# Reading the interface of a minibinder against a DUF3168 protein

The starting design is a 65-residue minibinder that rests its first and third helices and an early loop against a DUF3168 domain-containing protein from Actinomycetes.

Target sequence: MSSPLFRPTSLLVCSAWLRLASGVRVDTKLPDTVDEALRTDGFIRIGGALGGDPGLEVPMRNPVVFVECWVAPNPGGQGDPQETAWLTADQIAARLLEATWDRQLQGVDVDLSTFGNYAPARVHDVIALTEPERVEEEKSDFARVDIDLAFTWTQGA

Starting binder: RRRRRGRLSREDKETLLRRILEKRAAYGGEERRRRAAEFAEEAKTMPDDDLYDFIQFVRYYFLFN

In silico complex, binder last:
Amino acid sequence: MSSPLFRPTSLLVCSAWLRLASGVRVDTKLPDTVDEALRTDGFIRIGGALGGDPGLEVPMRNPVVFVECWVAPNPGGQGDPQETAWLTADQIAARLLEATWDRQLQGVDVDLSTFGNYAPARVHDVIALTEPERVEEEKSDFARVDIDLAFTWTQGA
Amino acid sequence: RRRRRGRLSREDKETLLRRILEKRAAYGGEERRRRAAEFAEEAKTMPDDDLYDFIQFVRYYFLFN
């Protein structure tokens, strides 16, 4: 155990797994400005979490994470911008759902180096609690598809 | 119902357990399928107060056996 390392949190660990599984940027807040990545690749916002650890053993953590897959319409792209944004958001959420069945994404150490000098963390399992669901946003024309994921992770040595 | 504070509902716990067991049955052999069926049966009559801890035990069982 290195004394200078920060302790990983469920939020950071789940963010790293989501980025690994989808290839999409992840954060707790949407970007202030719409960039090309948001229009073409999308963005994952973590809308909240039930961070509970009344489980079997510390340091095992079992958060449930409320995942939002966001895509902005791309007027410069192909096809109808709105329909394409919805299809892309559907695909991101479907990729996350598929990742919960991918054995190569179970028992993985996640890369926290972009967040800082953190102790290692391993995501052991991810279970989809819900199916992907389109969510209509009244304040924007962004496409949004939600999925809730139940993680099991541990801090390494 | 997507937003929750503090804990999962009984329905959410039942869904979580069912999906854990389905996943483990899909990847395992006959022994794991049998154990999954036993866990599913045990959970049917389990009080809500005990169910969350039972689910975490089931997750541990299949991950670390």

Binder helix 1 follows the target strand around D125 and I127 and reaches target W101 and R103. Helix 3 meets target M60, N62, H124 and T152, while the loop touches target L50 and V64. All structures and outcomes here come from a prediction model, not from measurement, and real binding may differ.

## 1. I20T

What does I20T, in helix 1, do to the starting design?

Prediction: The modelled interaction gets stronger. Isoleucine rests against target I127, whereas the smaller, more polar threonine hardly reaches it. Elsewhere, binder L16 picks up target L129, binder Y60 picks up target V58, and binder R19 trades its contacts with target T130 for packing against A128. The smaller side chain may let the helix settle differently. I20T is carried forward.

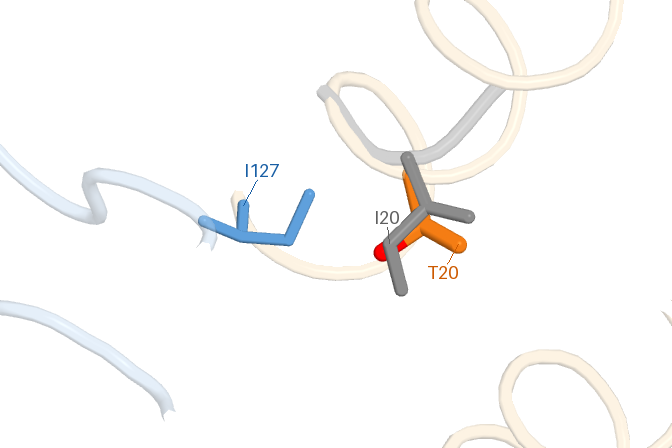
I20T beside target I127, with the old side chain in gray, the new one in orange and the target in blue. Each close-up shows one of several predicted models, with close polar atoms joined by dashes; the text follows the consensus of the predictions, so the two can differ.

## 2. R3H

How does the loop change R3H compare with the best design so far?

Prediction: Predicted affinity is about the same. Arginine only grazes target F66, while histidine lies against that ring and hydrogen-bonds to target D148. These added contacts bring no evident benefit, so R3 stays.

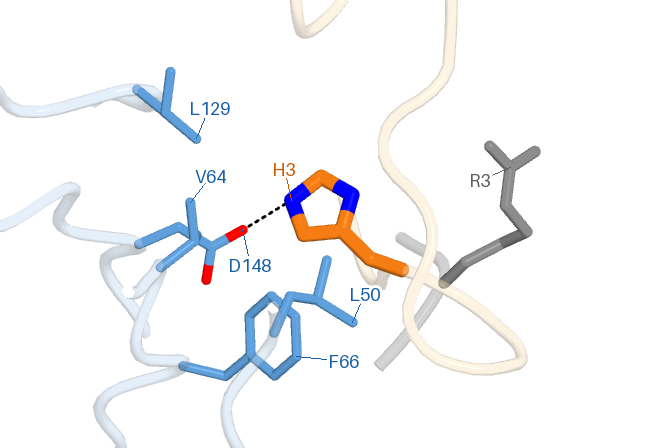
R3H with target F66, D148 and nearby residues.

## 3. G6L

What happens when G6L adds a side chain to the same loop?

Prediction: Modelled binding holds steady. Like glycine, leucine only skims target L50, so its hydrophobic bulk apparently finds little use. Binder R19 also stops packing against target A128. The change is not kept.

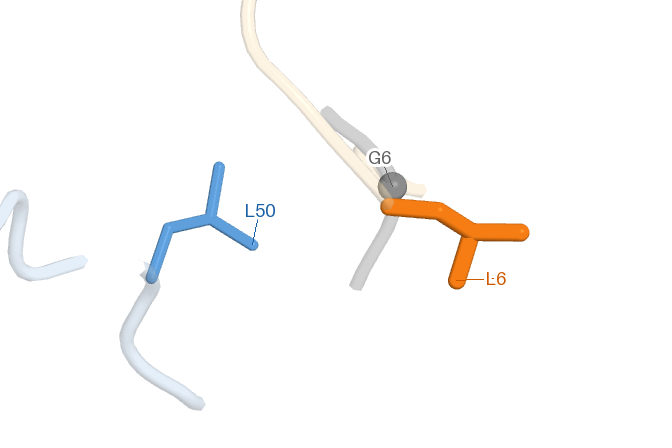
G6L near target L50.

## 4. D12T

D12T removes a negative charge from helix 1. What follows?

Prediction: The variant is expected to bind about as well. Both side chains sit at the fringe of target L129. Binder R1 comes close to the like-charged target R144, without an evident net cost. D12 remains.

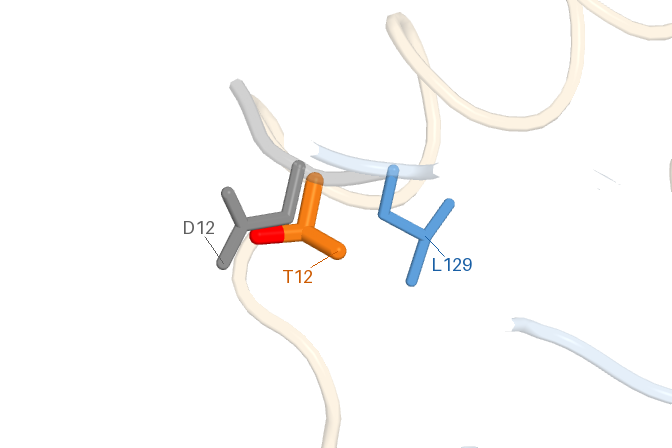
D12T near target L129.

## 5. K23I

How does K23I, further along helix 1, fare?

Prediction: Predicted affinity falls sharply. Lysine forms a salt bridge with target D125 and hydrogen-bonds to target Q106 and the backbone of T100 and V126, while also lying against target W101 and I127. Isoleucine's side chain can make none of those polar bonds, which may be why the variant cannot be placed reliably on the target. K23 stays.

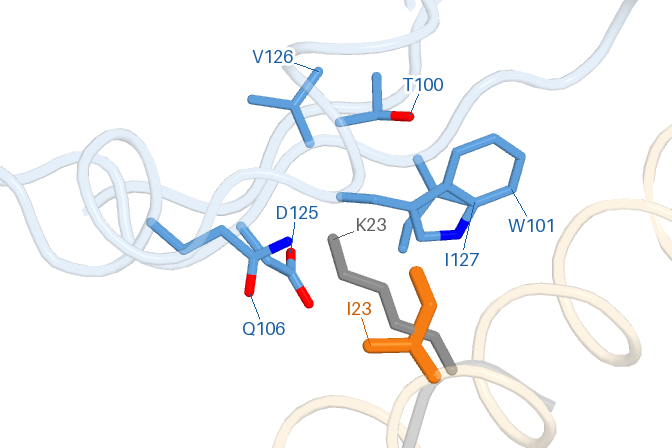
K23I among target T100, W101, Q106, D125, V126 and I127.

## 6. Y27Q

What if Y27Q replaces a ring in helix 1 with an amide?

Prediction: The modelled interaction is largely unchanged. Tyrosine leans on target R103, and glutamine scarcely reaches it, suggesting that the tyrosine contact contributes little. The variant is set aside.

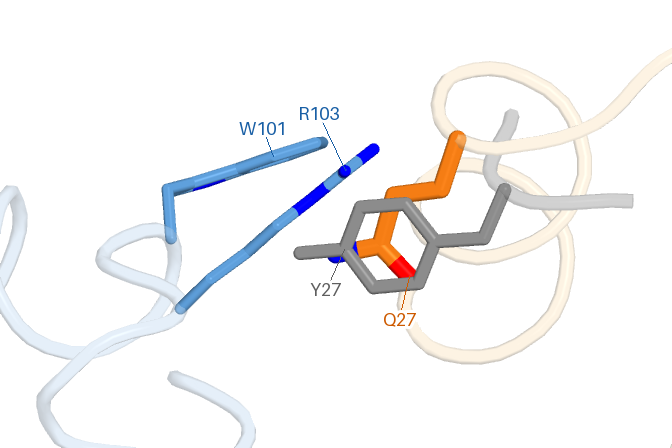
Y27Q beside target W101 and R103.

## 7. L8A

What comes of shortening a loop side chain with L8A?

Prediction: This is a poorer predicted binder. Leucine covers target L50 and V64, a hydrophobic patch on the strands, whereas alanine keeps no lasting contact. Binder R19 also loses its packing against target A128. Uncovering the patch probably explains the decline, and L8 is retained.

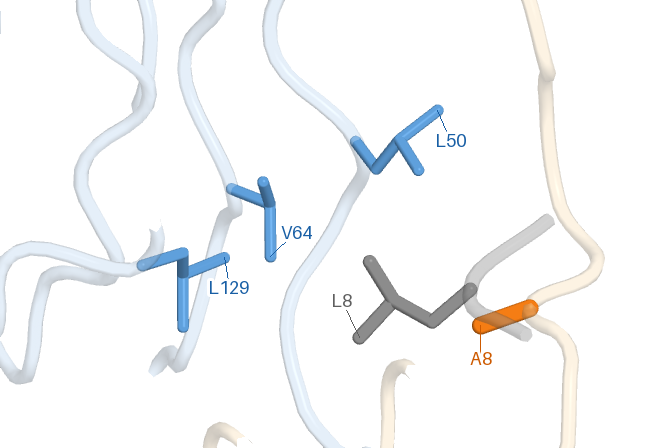
L8A with target L50, V64 and L129.

## 8. Y27W

What does the larger ring of Y27W do in helix 1?

Prediction: Predicted affinity rises. Where tyrosine meets only target R103, tryptophan nestles against target W101, R103 and Q106, and its backbone hydrogen-bonds to R103. The broad ring plausibly fits this helix-and-loop surface well enough to outweigh the loss of binder K23's hydrogen bond to target Q106. The best design so far becomes I20T/Y27W.

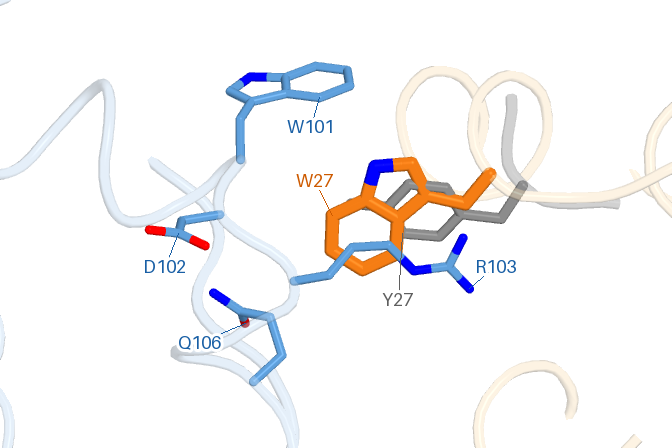
Y27W with target W101, D102, R103 and Q106.

## 9. R24H

How does this design respond to R24H in helix 1?

Prediction: Expected affinity stays level. Histidine gives up arginine's salt bridge with target D125. In helix 3, binder L63 shifts from target M60 to D125, binder F64 gains target H124, and binder Y60 loses target V58. The bridge may be dispensable, or the repacking may offset its loss. R24 stays.

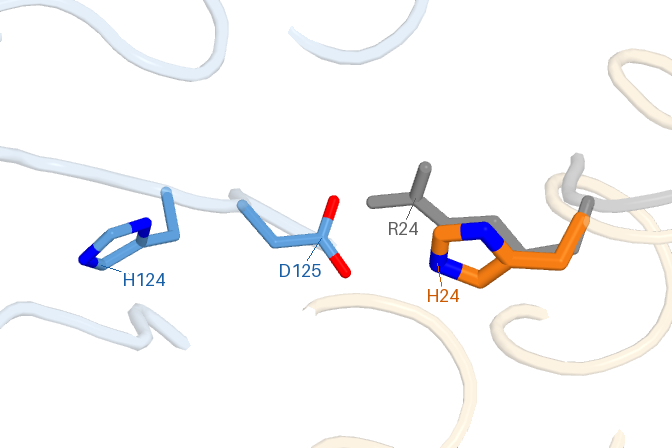
R24H near target H124 and D125.

## 10. R59Q

What is the effect of R59Q in helix 3?

Prediction: It makes a comparable predicted binder. Arginine hydrogen-bonds to target T152 and the backbone of A150, while the shorter glutamine merely brushes target N62 and T152. Helix 3 loses some packing, but binder R4 and R19 gain contacts with target F66 and I127, respectively, perhaps compensating. The change is dropped.

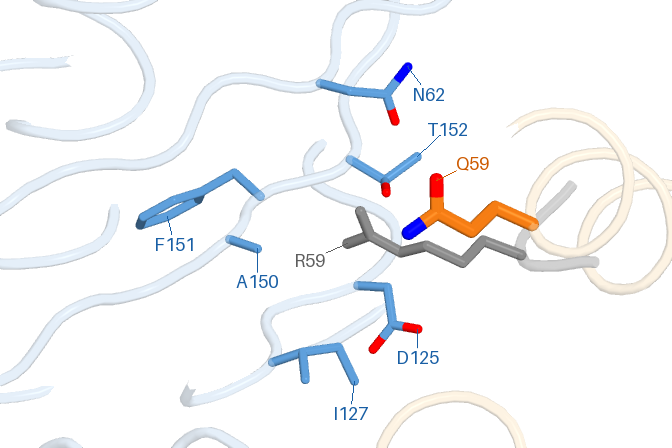
R59Q with target N62, A150, T152 and their neighbours.

## 11. R2M

Near the start of the binder chain, what does R2M do?

Prediction: Modelled binding hardly moves. Arginine pairs with target D148, whereas the neutral methionine finds no stable partner. This loop salt bridge seems to add little, possibly because it is exposed to water. R2 remains.

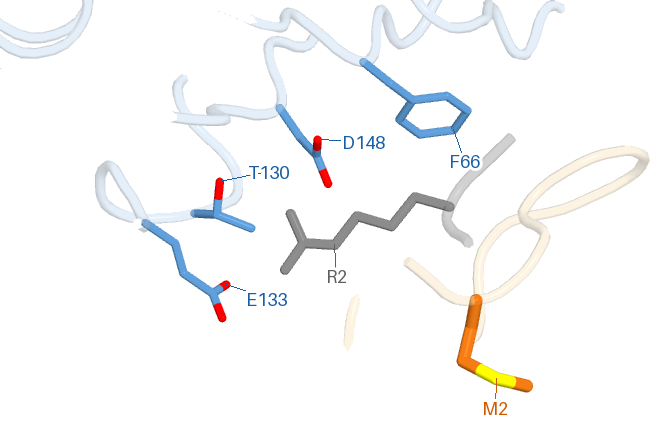
R2M with target F66, T130, E133 and D148.

## 12. L16Y

What happens when L16Y puts an aromatic ring into helix 1?

Prediction: The variant is predicted to bind more weakly. Leucine sits against target I127 and L129. Tyrosine keeps the latter but exchanges I127 for target A150, and binder T15 loses target L129. Although binder R19 and K23 gain contacts, the bulkier ring probably disturbs a close hydrophobic fit. L16 is kept.

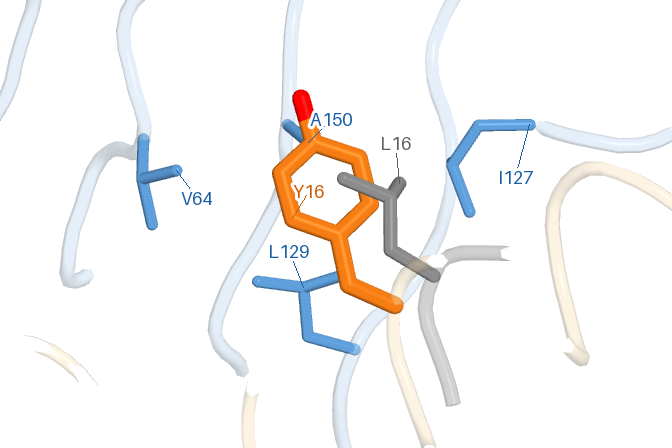
L16Y among target V64, I127, L129 and A150.

## 13. W27I

How does a branched side chain, introduced by W27I, fare in helix 1?

Prediction: The modelled interaction gets weaker. Isoleucine holds none of tryptophan's contacts with target W101, R103 and Q106, and binder R2 loses its salt bridge with target D148. Hydrophobic character alone seems insufficient without tryptophan's reach and flat face. W27 stays.

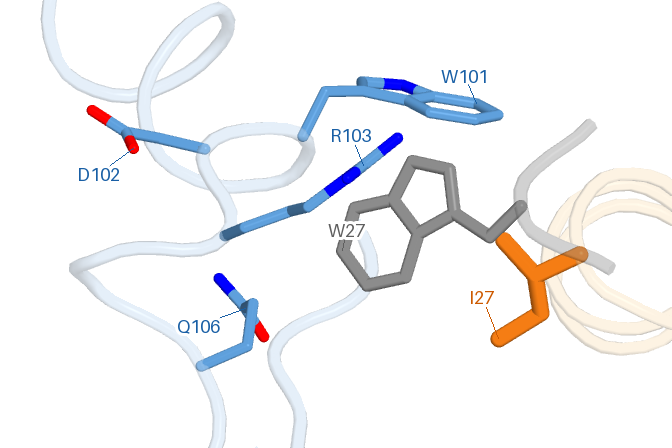
W27I beside target W101, D102, R103 and Q106.

## 14. L63I

L63I moves a side-chain branch in helix 3. What is the result?

Prediction: The variant is predicted to bind more tightly. Leucine touches target M60 and H124, while isoleucine fits against target H124, D125 and T152. Binder R59 gains a salt bridge with target D125, and binder F64 reaches target H124. Branching nearer the backbone may seat the helix better on the strands. The best design so far is now I20T/Y27W/L63I.

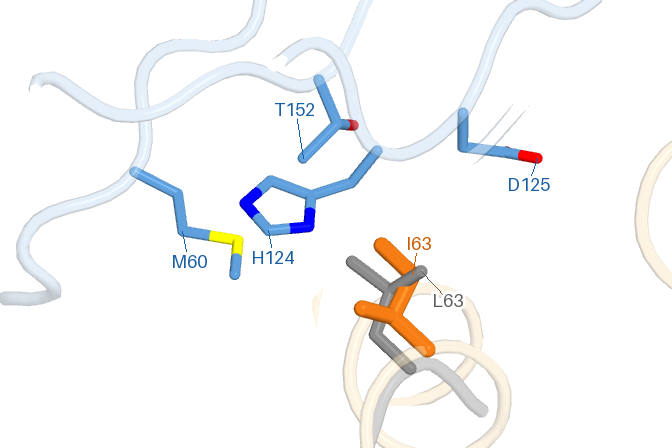
L63I with target M60, H124, D125 and T152.

## 15. R59I

What does R59I do one turn earlier in that helix?

Prediction: Predicted affinity is little changed. Arginine's salt bridge and hydrogen bonds give way to nonpolar contact with target M60 and T152. Binder Q56 and Y60 also lose contacts with target N62. As with glutamine, the result suggests that arginine's polar bonds are replaceable here. The change is not adopted.

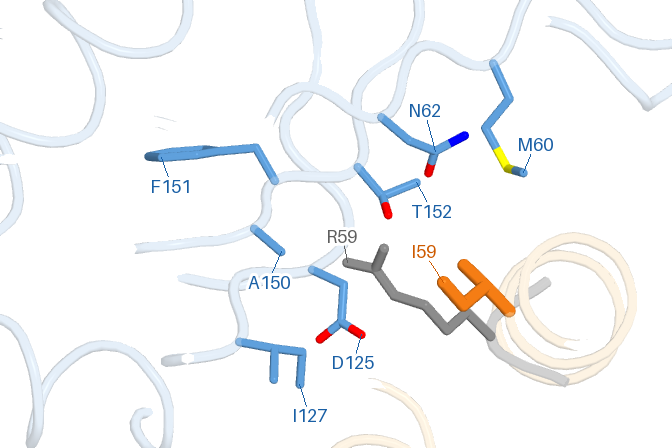
R59I with target M60, N62, D125, A150 and T152.

## 16. D12E

What if D12E lengthens an acidic side chain in helix 1?

Prediction: Computed binding stays much as it was. Glutamate, like aspartate and threonine, makes only glancing contact with target L129, so this position appears peripheral. Binder F64 loses target H124 with no clear penalty. D12 is retained.

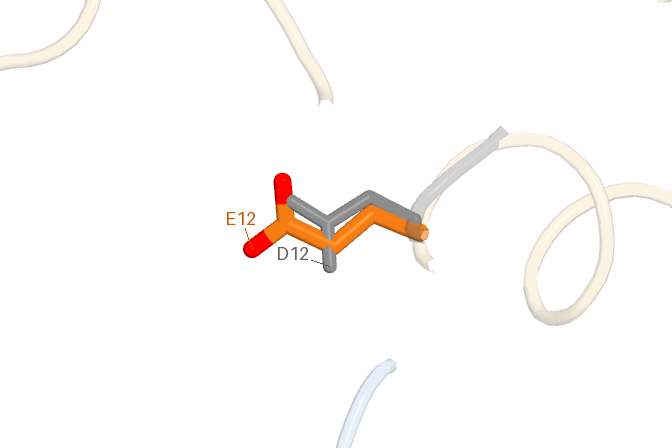
D12E, with no target residue close enough to be drawn.

## 17. L16P

How does L16P in helix 1 affect the design?

Prediction: It is a far poorer predicted binder. Leucine covers target I127 and L129, but with proline no trustworthy bound arrangement emerges. Proline lacks the backbone hydrogen-bond donor that a helix uses, so it may distort helix 1 as well as remove hydrophobic contact. L16 stays.

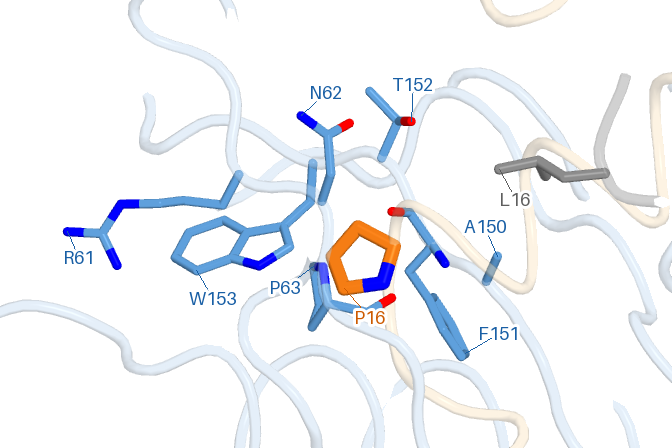
L16P laid onto the earlier design's pose, with target residues including N62, A150 and T152.

## 18. K23N

What follows when K23N places an amide in helix 1?

Prediction: Predicted affinity falls. Asparagine still touches target W101 but loses lysine's links to target T100, D125, V126 and I127. Binder R24 forms new hydrogen bonds to target Q106 and the backbone of T100, which may help make the decline milder than with isoleucine. Both variants point to a need for lysine's length and charge, and K23 is kept.

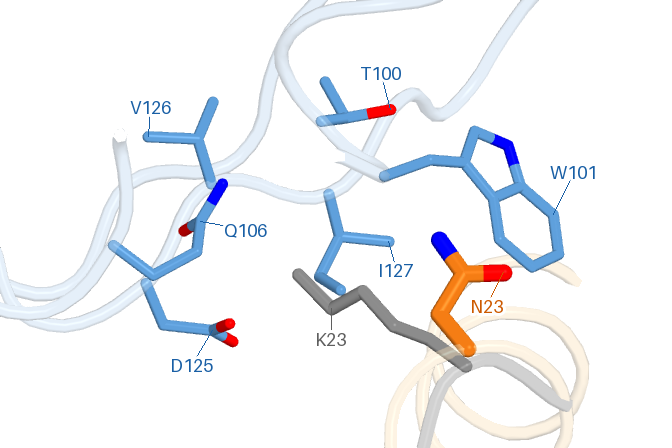
K23N among target T100, W101, Q106, D125, V126 and I127.

## The resulting design and what the target wants

The best design overall is I20T/Y27W/L63I, a far better predicted binder than the start, with a confidently modelled interface.

Final binder: RRRRRGRLSREDKETLLRRTLEKRAAWGGEERRRRAAEFAEEAKTMPDDDLYDFIQFVRYYFIFN

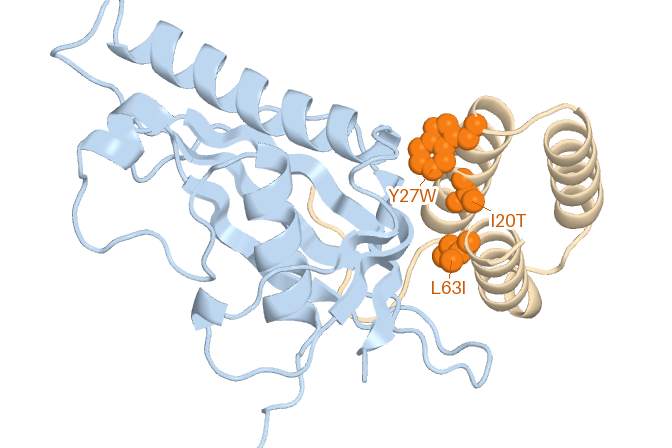
The whole final complex, with the target in pale blue, the binder in pale orange and the side chains changed by I20T/Y27W/L63I as orange spheres.

The predictions favor an interface anchored by binder helix 1. Lysine at 23 reaches target D125 and the nearby backbone, leucine at 16 fits target I127 and L129, and tryptophan at 27 spans target W101, R103 and Q106. Threonine is preferred to isoleucine at binder position 20. Beyond that helix, the predictions favor leucine at 8 against target V64 and isoleucine at 63 against target H124, D125 and T152. Binder R19, Y60 and F64 also contact the target, but no variant tests them.

Binder positions 2, 3, 6, 12, 24 and 59 tolerate the changes tried, even where a salt bridge disappears. What the predictions disfavor is a shorter, uncharged side chain at 23, tyrosine or proline at 16, alanine at 8, and isoleucine in place of the broad tryptophan ring at 27.